Mutating a minibinder against a SnoaL-like domain

The target is the SnoaL-like domain from Suttonella ornithocola: MAENYWRIICSQREEPLRQFFQFNAKIYWRHTGEAFIRVNTNYPGTWQADIERCDVMTNLTITAVRIFNTQKSYHVVSFIHHEKGKIHTLEEYWGEQLPPPNTRPSY

The starting minibinder is: SSSPLSPREQELLAEGILASIESLANYIRNYPVTEERKRLMRSMLEFLRESARRLPPETRRELERRIDEVMRMLQ

Here is the predicted structure of the unmutated complex.
């Protein structure tokens, strides 16, 4: 689940992302499932994900992921609550990181 | 309904909350913050405080202390 989920997040394709969620999924802090999908699929830029930690349980998958491009980097801890192969509740804990730019000559 | 958090789940939740707190503090220290953004940051800090209630008392108190420090920076 985790690798496919983060691959689809970064692809920014609306329908594949929607397939992960139950119809009325809740996304904490401030999103419904549809609002979350819209924000992610329309967010500017191209992004990569590095899954730094992944713990899989029966109905809960927890990921710690670095999501980044040449300009920005975020650290995201996600509590992905799922049942019958679909996400019904998502908790995201994220902040912008300020690493050295990886596209600049930083020797 | 659901079981209490396992020790592993508690560790990951605390890690996420702490990373969020530190990111907010770092932003406030390095950039001017509009009143509109302060309102959003306070709302996020209250969410983090609520989430910390699921952690053991020692960890919860430490995170709440850090949240309060950032709240004071937004005054």
């Amino acid at each position: 689940m985790a690798e496919n989920y983060w691959r689809i997040i970064c692809s920014q394709r609306e329908e594949p992302l929607r397939q992960f969620f139950q119809f009325n999924a809740k996304i904490y802090w401030r999103h419904t499932g549809e609002a979350f999908i819209r924000v992610n699929t329309n967010y500017p830029g191209t992004w990569q994900a590095d899954i730094e930690r992944c713990d899989v349980m029966t109905n809960l998958t927890i990921t710690a992921v670095r999501i980044f491009n040449t300009q920005k980097s975020y650290h995201v801890v996600s509590f992905i609550h799922h049942e019958k192969g679909k996400i019904h509740t998502l908790e995201e804990y994220w902040g912008e990181q300020l690493p050295p730019p990886n596209t600049r000559p930083s020797y | 309904s659901s079981s209490p958090l396992s020790p592993r789940e508690q560790e990951l939740l605390a890690e996420g909350i702490l990373a969020s707190i530190e990111s907010l503090a770092n932003y406030i220290r390095n950039y001017p913050v509009t009143e509109e953004r302060k309102r959003l940051m306070r709302s996020m800090l209250e969410f983090l405080r609520e989430s910390a209630r699921r952690l053991p008392p020692e960890t919860r108190r430490e995170l709440e202390r850090r949240i309060d420090e950032v709240m004071r920076m937004l005054q």

Every structure and binding effect here is a computed prediction, not a measurement.

1. Problem: Do the binder mutations A19->P and M44->R make a worse binder than the start? Solution: No, a far better one is predicted. The start has no reliable pose. Now R44, in helix 2, rests on target W29 and hydrogen-bonds to the target's E92 backbone, while P19, in helix 1, grazes target G95. This candidate becomes the incumbent.

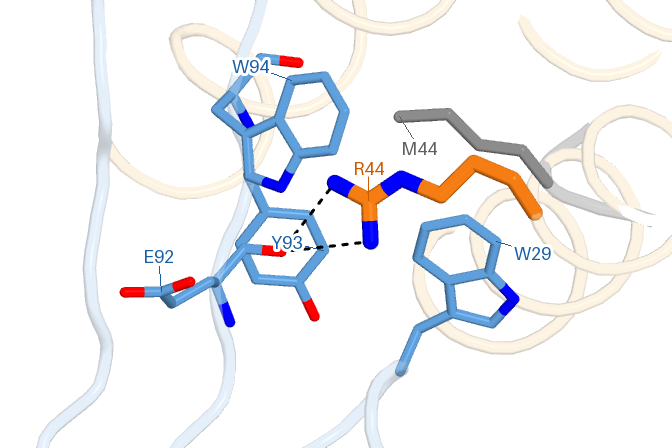
M44->R near target W29 and E92, with the old side chain gray, the new orange and target residues blue. In every panel, a dashed line is a polar contact in that particular model; the text follows the consensus of the predictions, so the two can differ.

2. Problem: With E15->N and G16->M in helix 1, does the candidate bind more tightly than the incumbent? Solution: No, it is predicted to bind far less tightly. No reliable pose remains. Asparagine lacks the charge for E15's salt bridge with target R53, and methionine may crowd target V77 and Y93, which glycine only brushes.

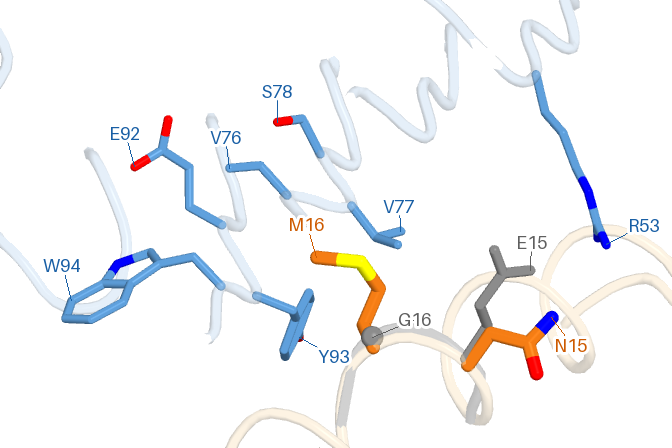
E15->N and G16->M laid onto the earlier pose, near target R53, V77 and Y93.

3. Problem: Would the candidate bind better or worse after E9->D and F47->Y? Solution: Far worse, the prediction says. The pose shifts, and neither new residue keeps a steady contact. E9 in helix 1 had leaned on target M57 and I62, and F47 in helix 2 on target Y28, W29 and Y93.

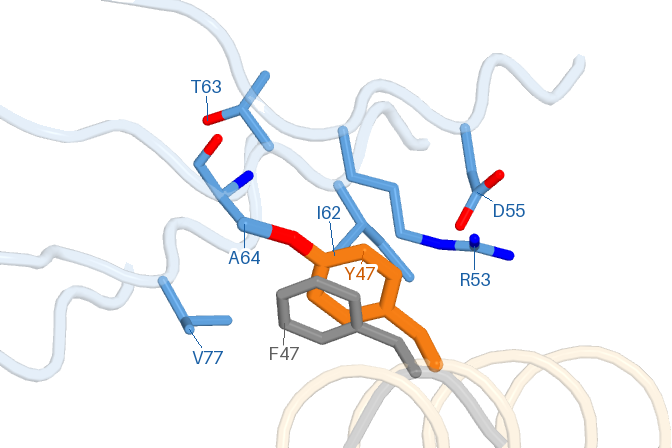
F47->Y, with the old binder laid onto the new pose, and target R53, I62 and V77.

4. Problem: Should we expect L13->R and E15->R to leave binding intact, or change it? Solution: Expect a large change for the worse. No convincing pose emerges. Helix 1 now puts a charge where L13 lay against target F79 and Y93, and another that probably repels target R53, E15's former partner.

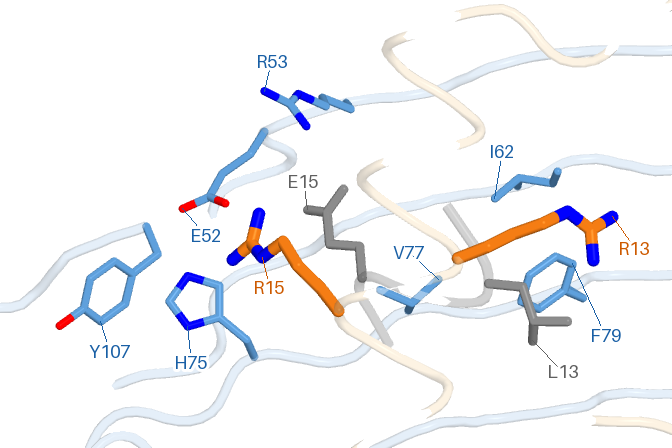
L13->R and E15->R near target R53 and F79.

5. Problem: Do L40->N and R44->I make a weaker or stronger partner? Solution: Much weaker, as modelled. The candidate has no dependable pose. Both original helix 2 residues touch target W29; asparagine offers it less greasy surface, and isoleucine cannot supply arginine's hydrogen bond.

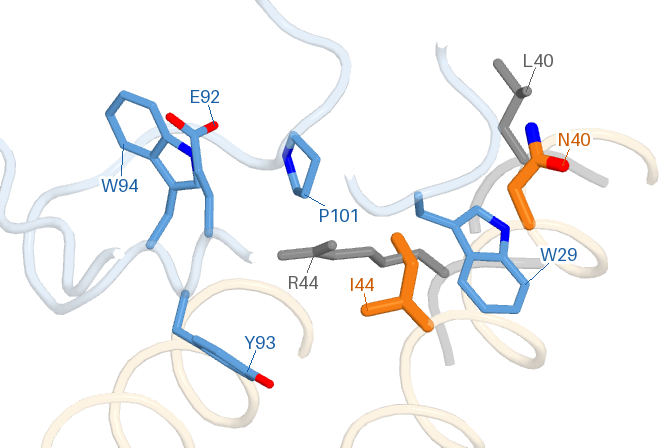
L40->N and R44->I near target W29 and E92.

6. Problem: Is the binder worse after E9->Q, E15->D and F47->W? Solution: No, it is predicted to bind better. Q9 trades target M57 for a hydrogen bond to target D55, and D15 keeps the salt bridge to target R53. W47 meets the same aromatics as F47, perhaps helped by its broader ring. All three enter the incumbent, with no way to apportion credit.

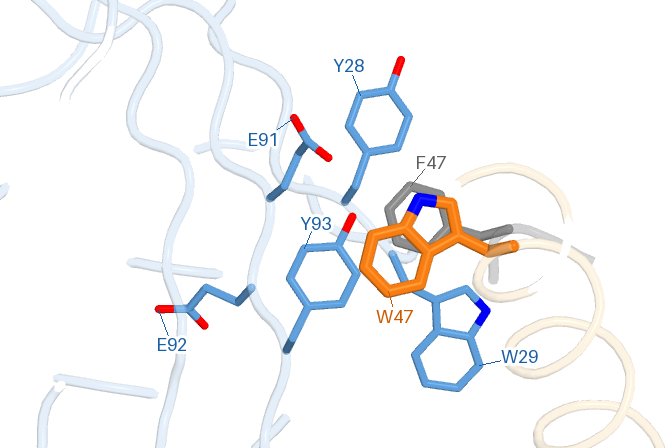
F47->W beside target Y28, W29 and Y93.

7. Problem: Does the candidate with L12->V and N26->S bind more tightly? Solution: No, less tightly in the model. In helix 1, V12 still touches target R53 but swaps I62 for V77, and S26 loses the hydrogen bond to target Q97. Binder D15 also loses its salt bridge. The shorter side chains may lack reach.

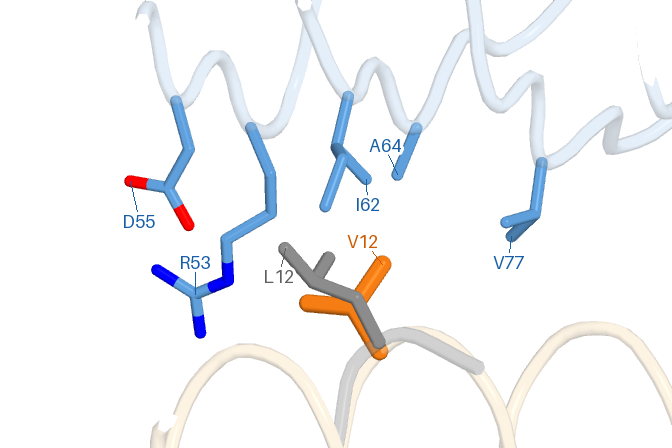
L12->V near target R53, I62 and V77.

8. Problem: Would the candidate bind better or worse after L5->A and S43->K? Solution: Far worse, by prediction. The pose moves. Binder L5, in a loop, had touched target F79, and S43, in helix 2, had hydrogen-bonded to target W29. Neither replacement finds a lasting partner.

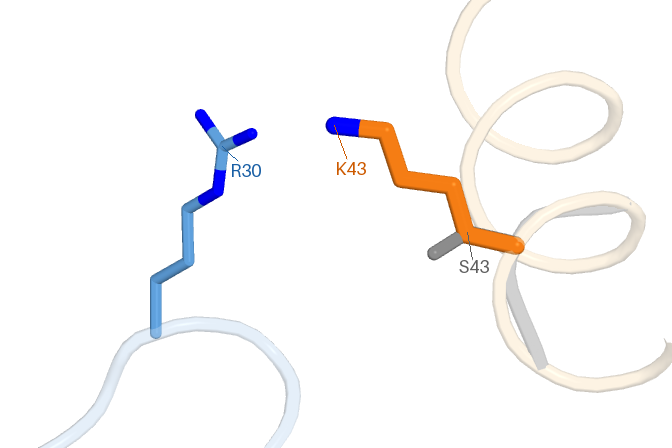
S43->K, with the old binder laid onto the new pose, and target R30.

9. Problem: Should we expect L12->F and P19->T to preserve binding or change it? Solution: Expect a change for the better. F12 keeps leucine's contacts with target R53 and I62 and adds C54, D55, A64, V77 and F79, suggesting that a flat ring suits this stretch of strands. Where proline only grazed target G95, T19 settles against H75, W94 and G95. Binder D15 gains a hydrogen bond to target H75. This is the new incumbent.

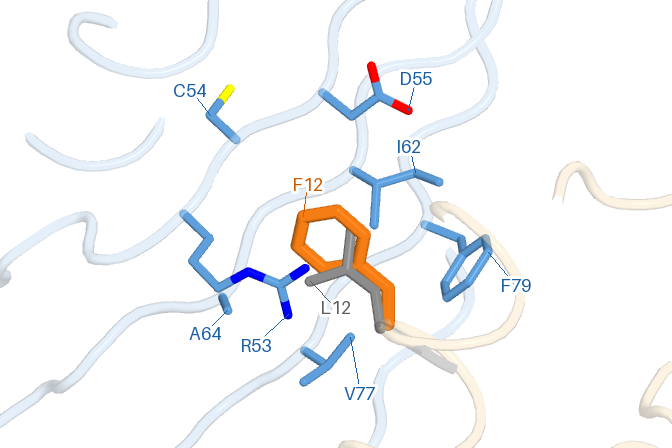
L12->F among target R53, I62, A64, V77 and F79.

10. Problem: Do L5->A and R44->T give a weaker or stronger partner? Solution: A far weaker one is predicted. In the incumbent, R44 lies against target W29 and W94 and hydrogen-bonds to W94's backbone; the short threonine merely skims W29. Binder position 5 loses only a faint touch on target F79, so R44's removal is the likelier cause.

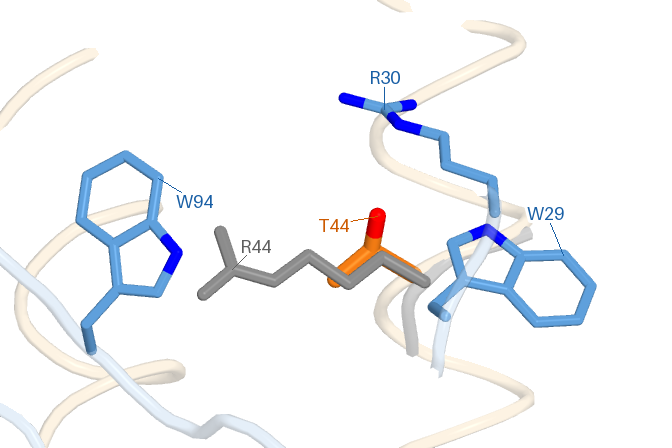
R44->T near target W29 and W94.

11. Problem: Is the binder worse after E11->Y, R44->H and L48->F? Solution: Yes, far worse in the model. The pose shifts, and H44 keeps target W29 but loses W94. F48, in helix 2, touches target Y93 as leucine does, while position 11 has no steady contact either way.

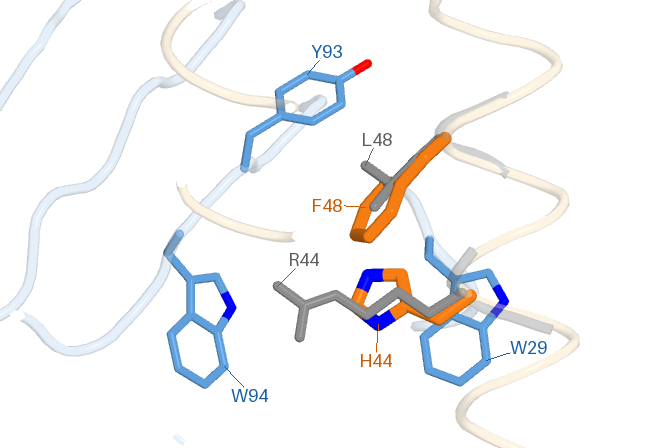
R44->H and L48->F near target W29, Y93 and W94.

12. Problem: Do F12->L and T19->R tighten binding? Solution: No, they are predicted to loosen it. Leucine retreats to target R53 and I62, apparently too small to replace the ring. R19 hydrogen-bonds to target H75 but gives up W94 and G95, and binder D15 loses its hold on H75.

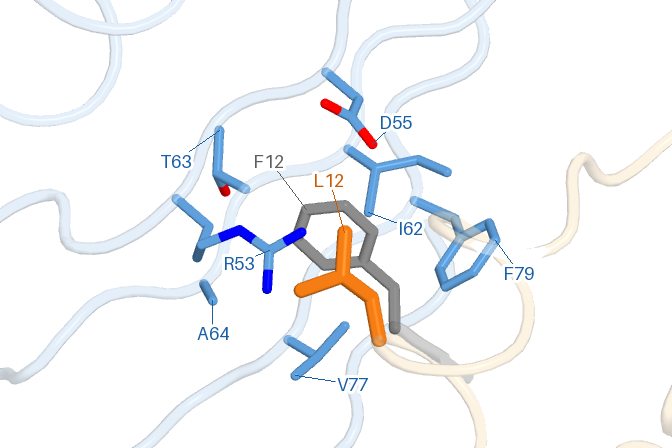
F12->L near target R53, I62, V77 and F79.

13. Problem: Would the candidate bind better or worse after R8->N, G16->Y and L40->I? Solution: Much worse, as computed. No reliable pose is found. R8, in helix 1, had hydrogen-bonded to the target's C54 backbone, and L40 had touched target W29. Tyrosine may also be too bulky for glycine's spot beside target V77 and Y93.

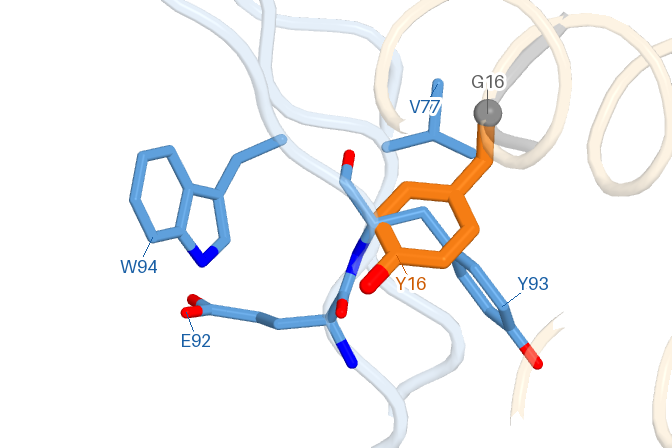
G16->Y laid onto the earlier pose, near target V77 and Y93.

14. Problem: Should we expect R8->K, I17->D and S51->N to leave binding intact? Solution: No, expect it to become far worse. The model cannot place this binder with confidence. I17 in helix 1 and S51 in helix 2 both contact target Y93, S51 with a hydrogen bond. Aspartate plausibly makes a poor neighbour for that ring, though lysine may also fail to reproduce R8's backbone bond.

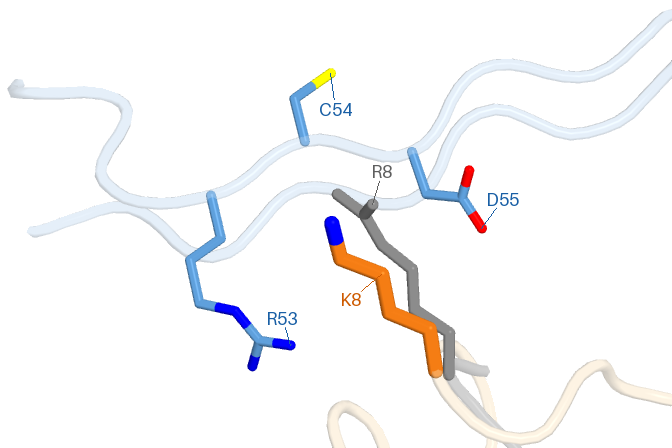
R8->K laid onto the earlier pose, near target C54 and D55.

15. Problem: Do F12->W and R54->K make a weaker or stronger partner? Solution: Weaker, the prediction suggests. W12 loses target A64, V77 and F79, so the bigger ring seems to fit less well. In helix 2, K54 retains the salt bridge to target E91 but drops the hydrogen bond to Y93.

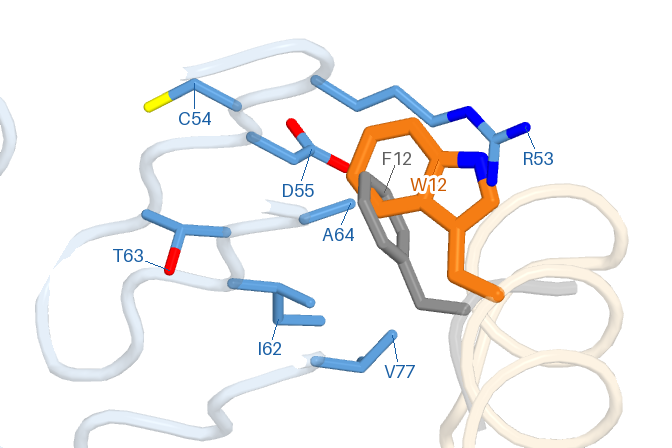
F12->W near target R53, I62, A64 and V77.

16. Problem: Is the binder worse after G16->A and W47->F? Solution: Yes, it is predicted to be far worse. A16 presses on target V77 and Y93, and F47 keeps tryptophan's partners while adding target E91. Yet the pose shifts, and binder F12 loses target C54 and F79. Even a methyl group at 16 may displace helix 1, though the effect is not isolated.

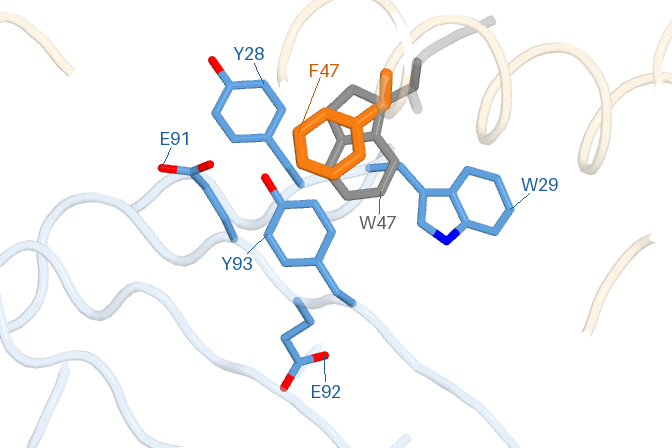
W47->F beside target Y28, W29, E91 and Y93.

17. Problem: Does the candidate with S23->A and R44->A bind more tightly? Solution: No, far less tightly as modelled. A23, in helix 1, still touches target G95 but lacks the hydroxyl that bonded to E96's backbone. A44 reaches neither target W29 nor W94.

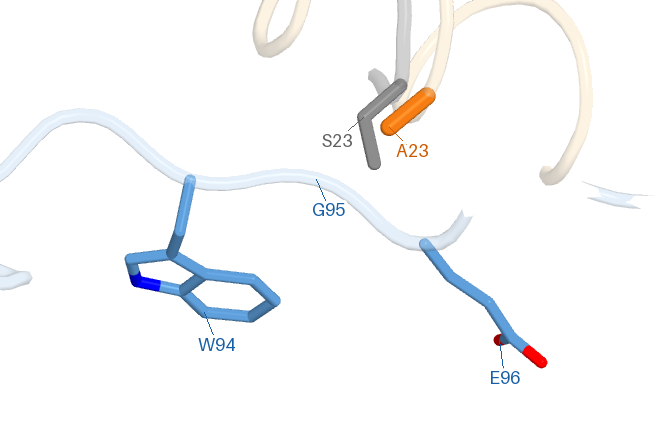
S23->A near target G95 and E96.

18. Problem: Would the candidate bind better or worse after L13->I, D15->Y and R54->P? Solution: Far worse, according to the prediction. No credible pose survives. The mutations disturb L13's contact with target F79 and Y93, D15's bond to H75 and R54's salt bridge to E91. Proline may also distort helix 2.

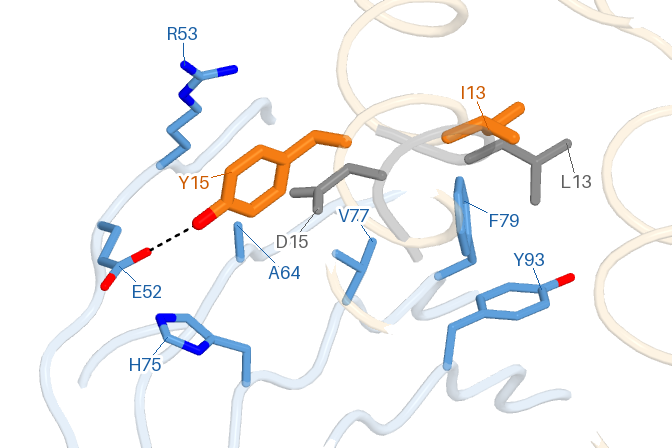
L13->I and D15->Y near target H75, F79 and Y93.

19. Problem: Should we expect G16->N and R44->I to preserve binding or change it? Solution: Expect it to worsen greatly. The binder has no reliable pose. Asparagine adds bulk near target V77 and Y93, and isoleucine cannot hydrogen-bond to the target's W94 backbone as arginine does.

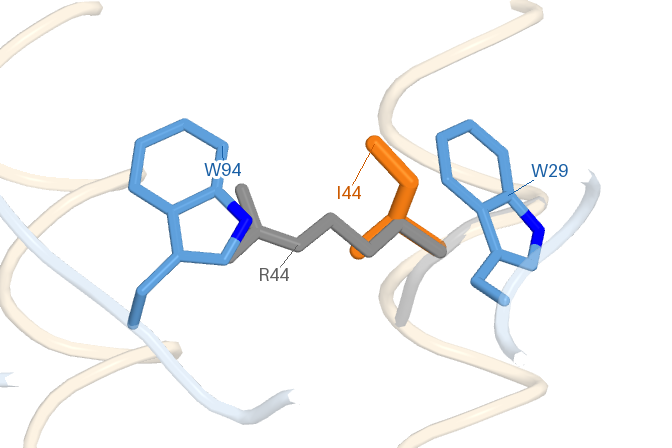
R44->I laid onto the earlier pose, near target W29 and W94.

The best design is candidate 9, predicted to bind far better than the start and with a confidently modelled interface. It carries E9->Q, L12->F, E15->D, A19->T, M44->R and F47->W.

Its sequence is: SSSPLSPRQQEFLADGILTSIESLANYIRNYPVTEERKRLMRSRLEWLRESARRLPPETRRELERRIDEVMRMLQ

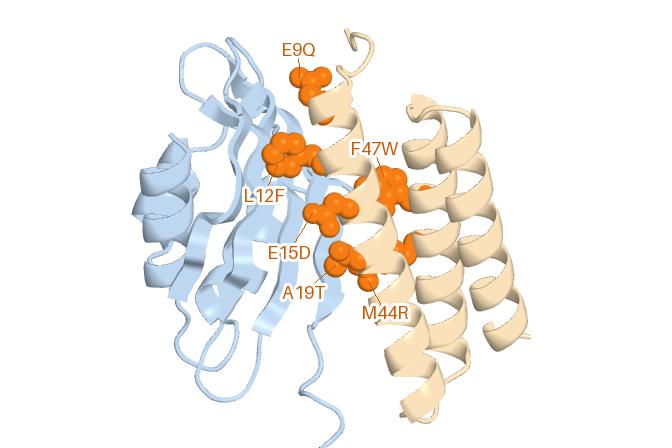
The final complex, with the target pale blue, the binder pale orange and side chains that differ from the start as orange spheres.

What does this target want? Every candidate combines mutations, so preferences at single positions are inferences. On binder helix 1, the predictions favor phenylalanine at 12, spanning target R53, I62, V77 and F79, over smaller aliphatic residues or tryptophan. They favor glycine at 16, hydrophobic L13 and I17 against target Y93, aspartate at 15 and threonine at 19 beside target H75, and R8, S20 and S23 bonding to the target backbone.

On helix 2, they favor arginine at 44, long enough to lie along target W29 and W94 and donate a hydrogen bond, and tryptophan at 47 against target Y28, W29 and Y93. Binder L40 and S43 support the W29 contact, L48 and S51 meet Y93, and R54 pairs with target E91.

The predictions argue against adding a side chain at 16, shortening R44, or putting charges at 13 and 17.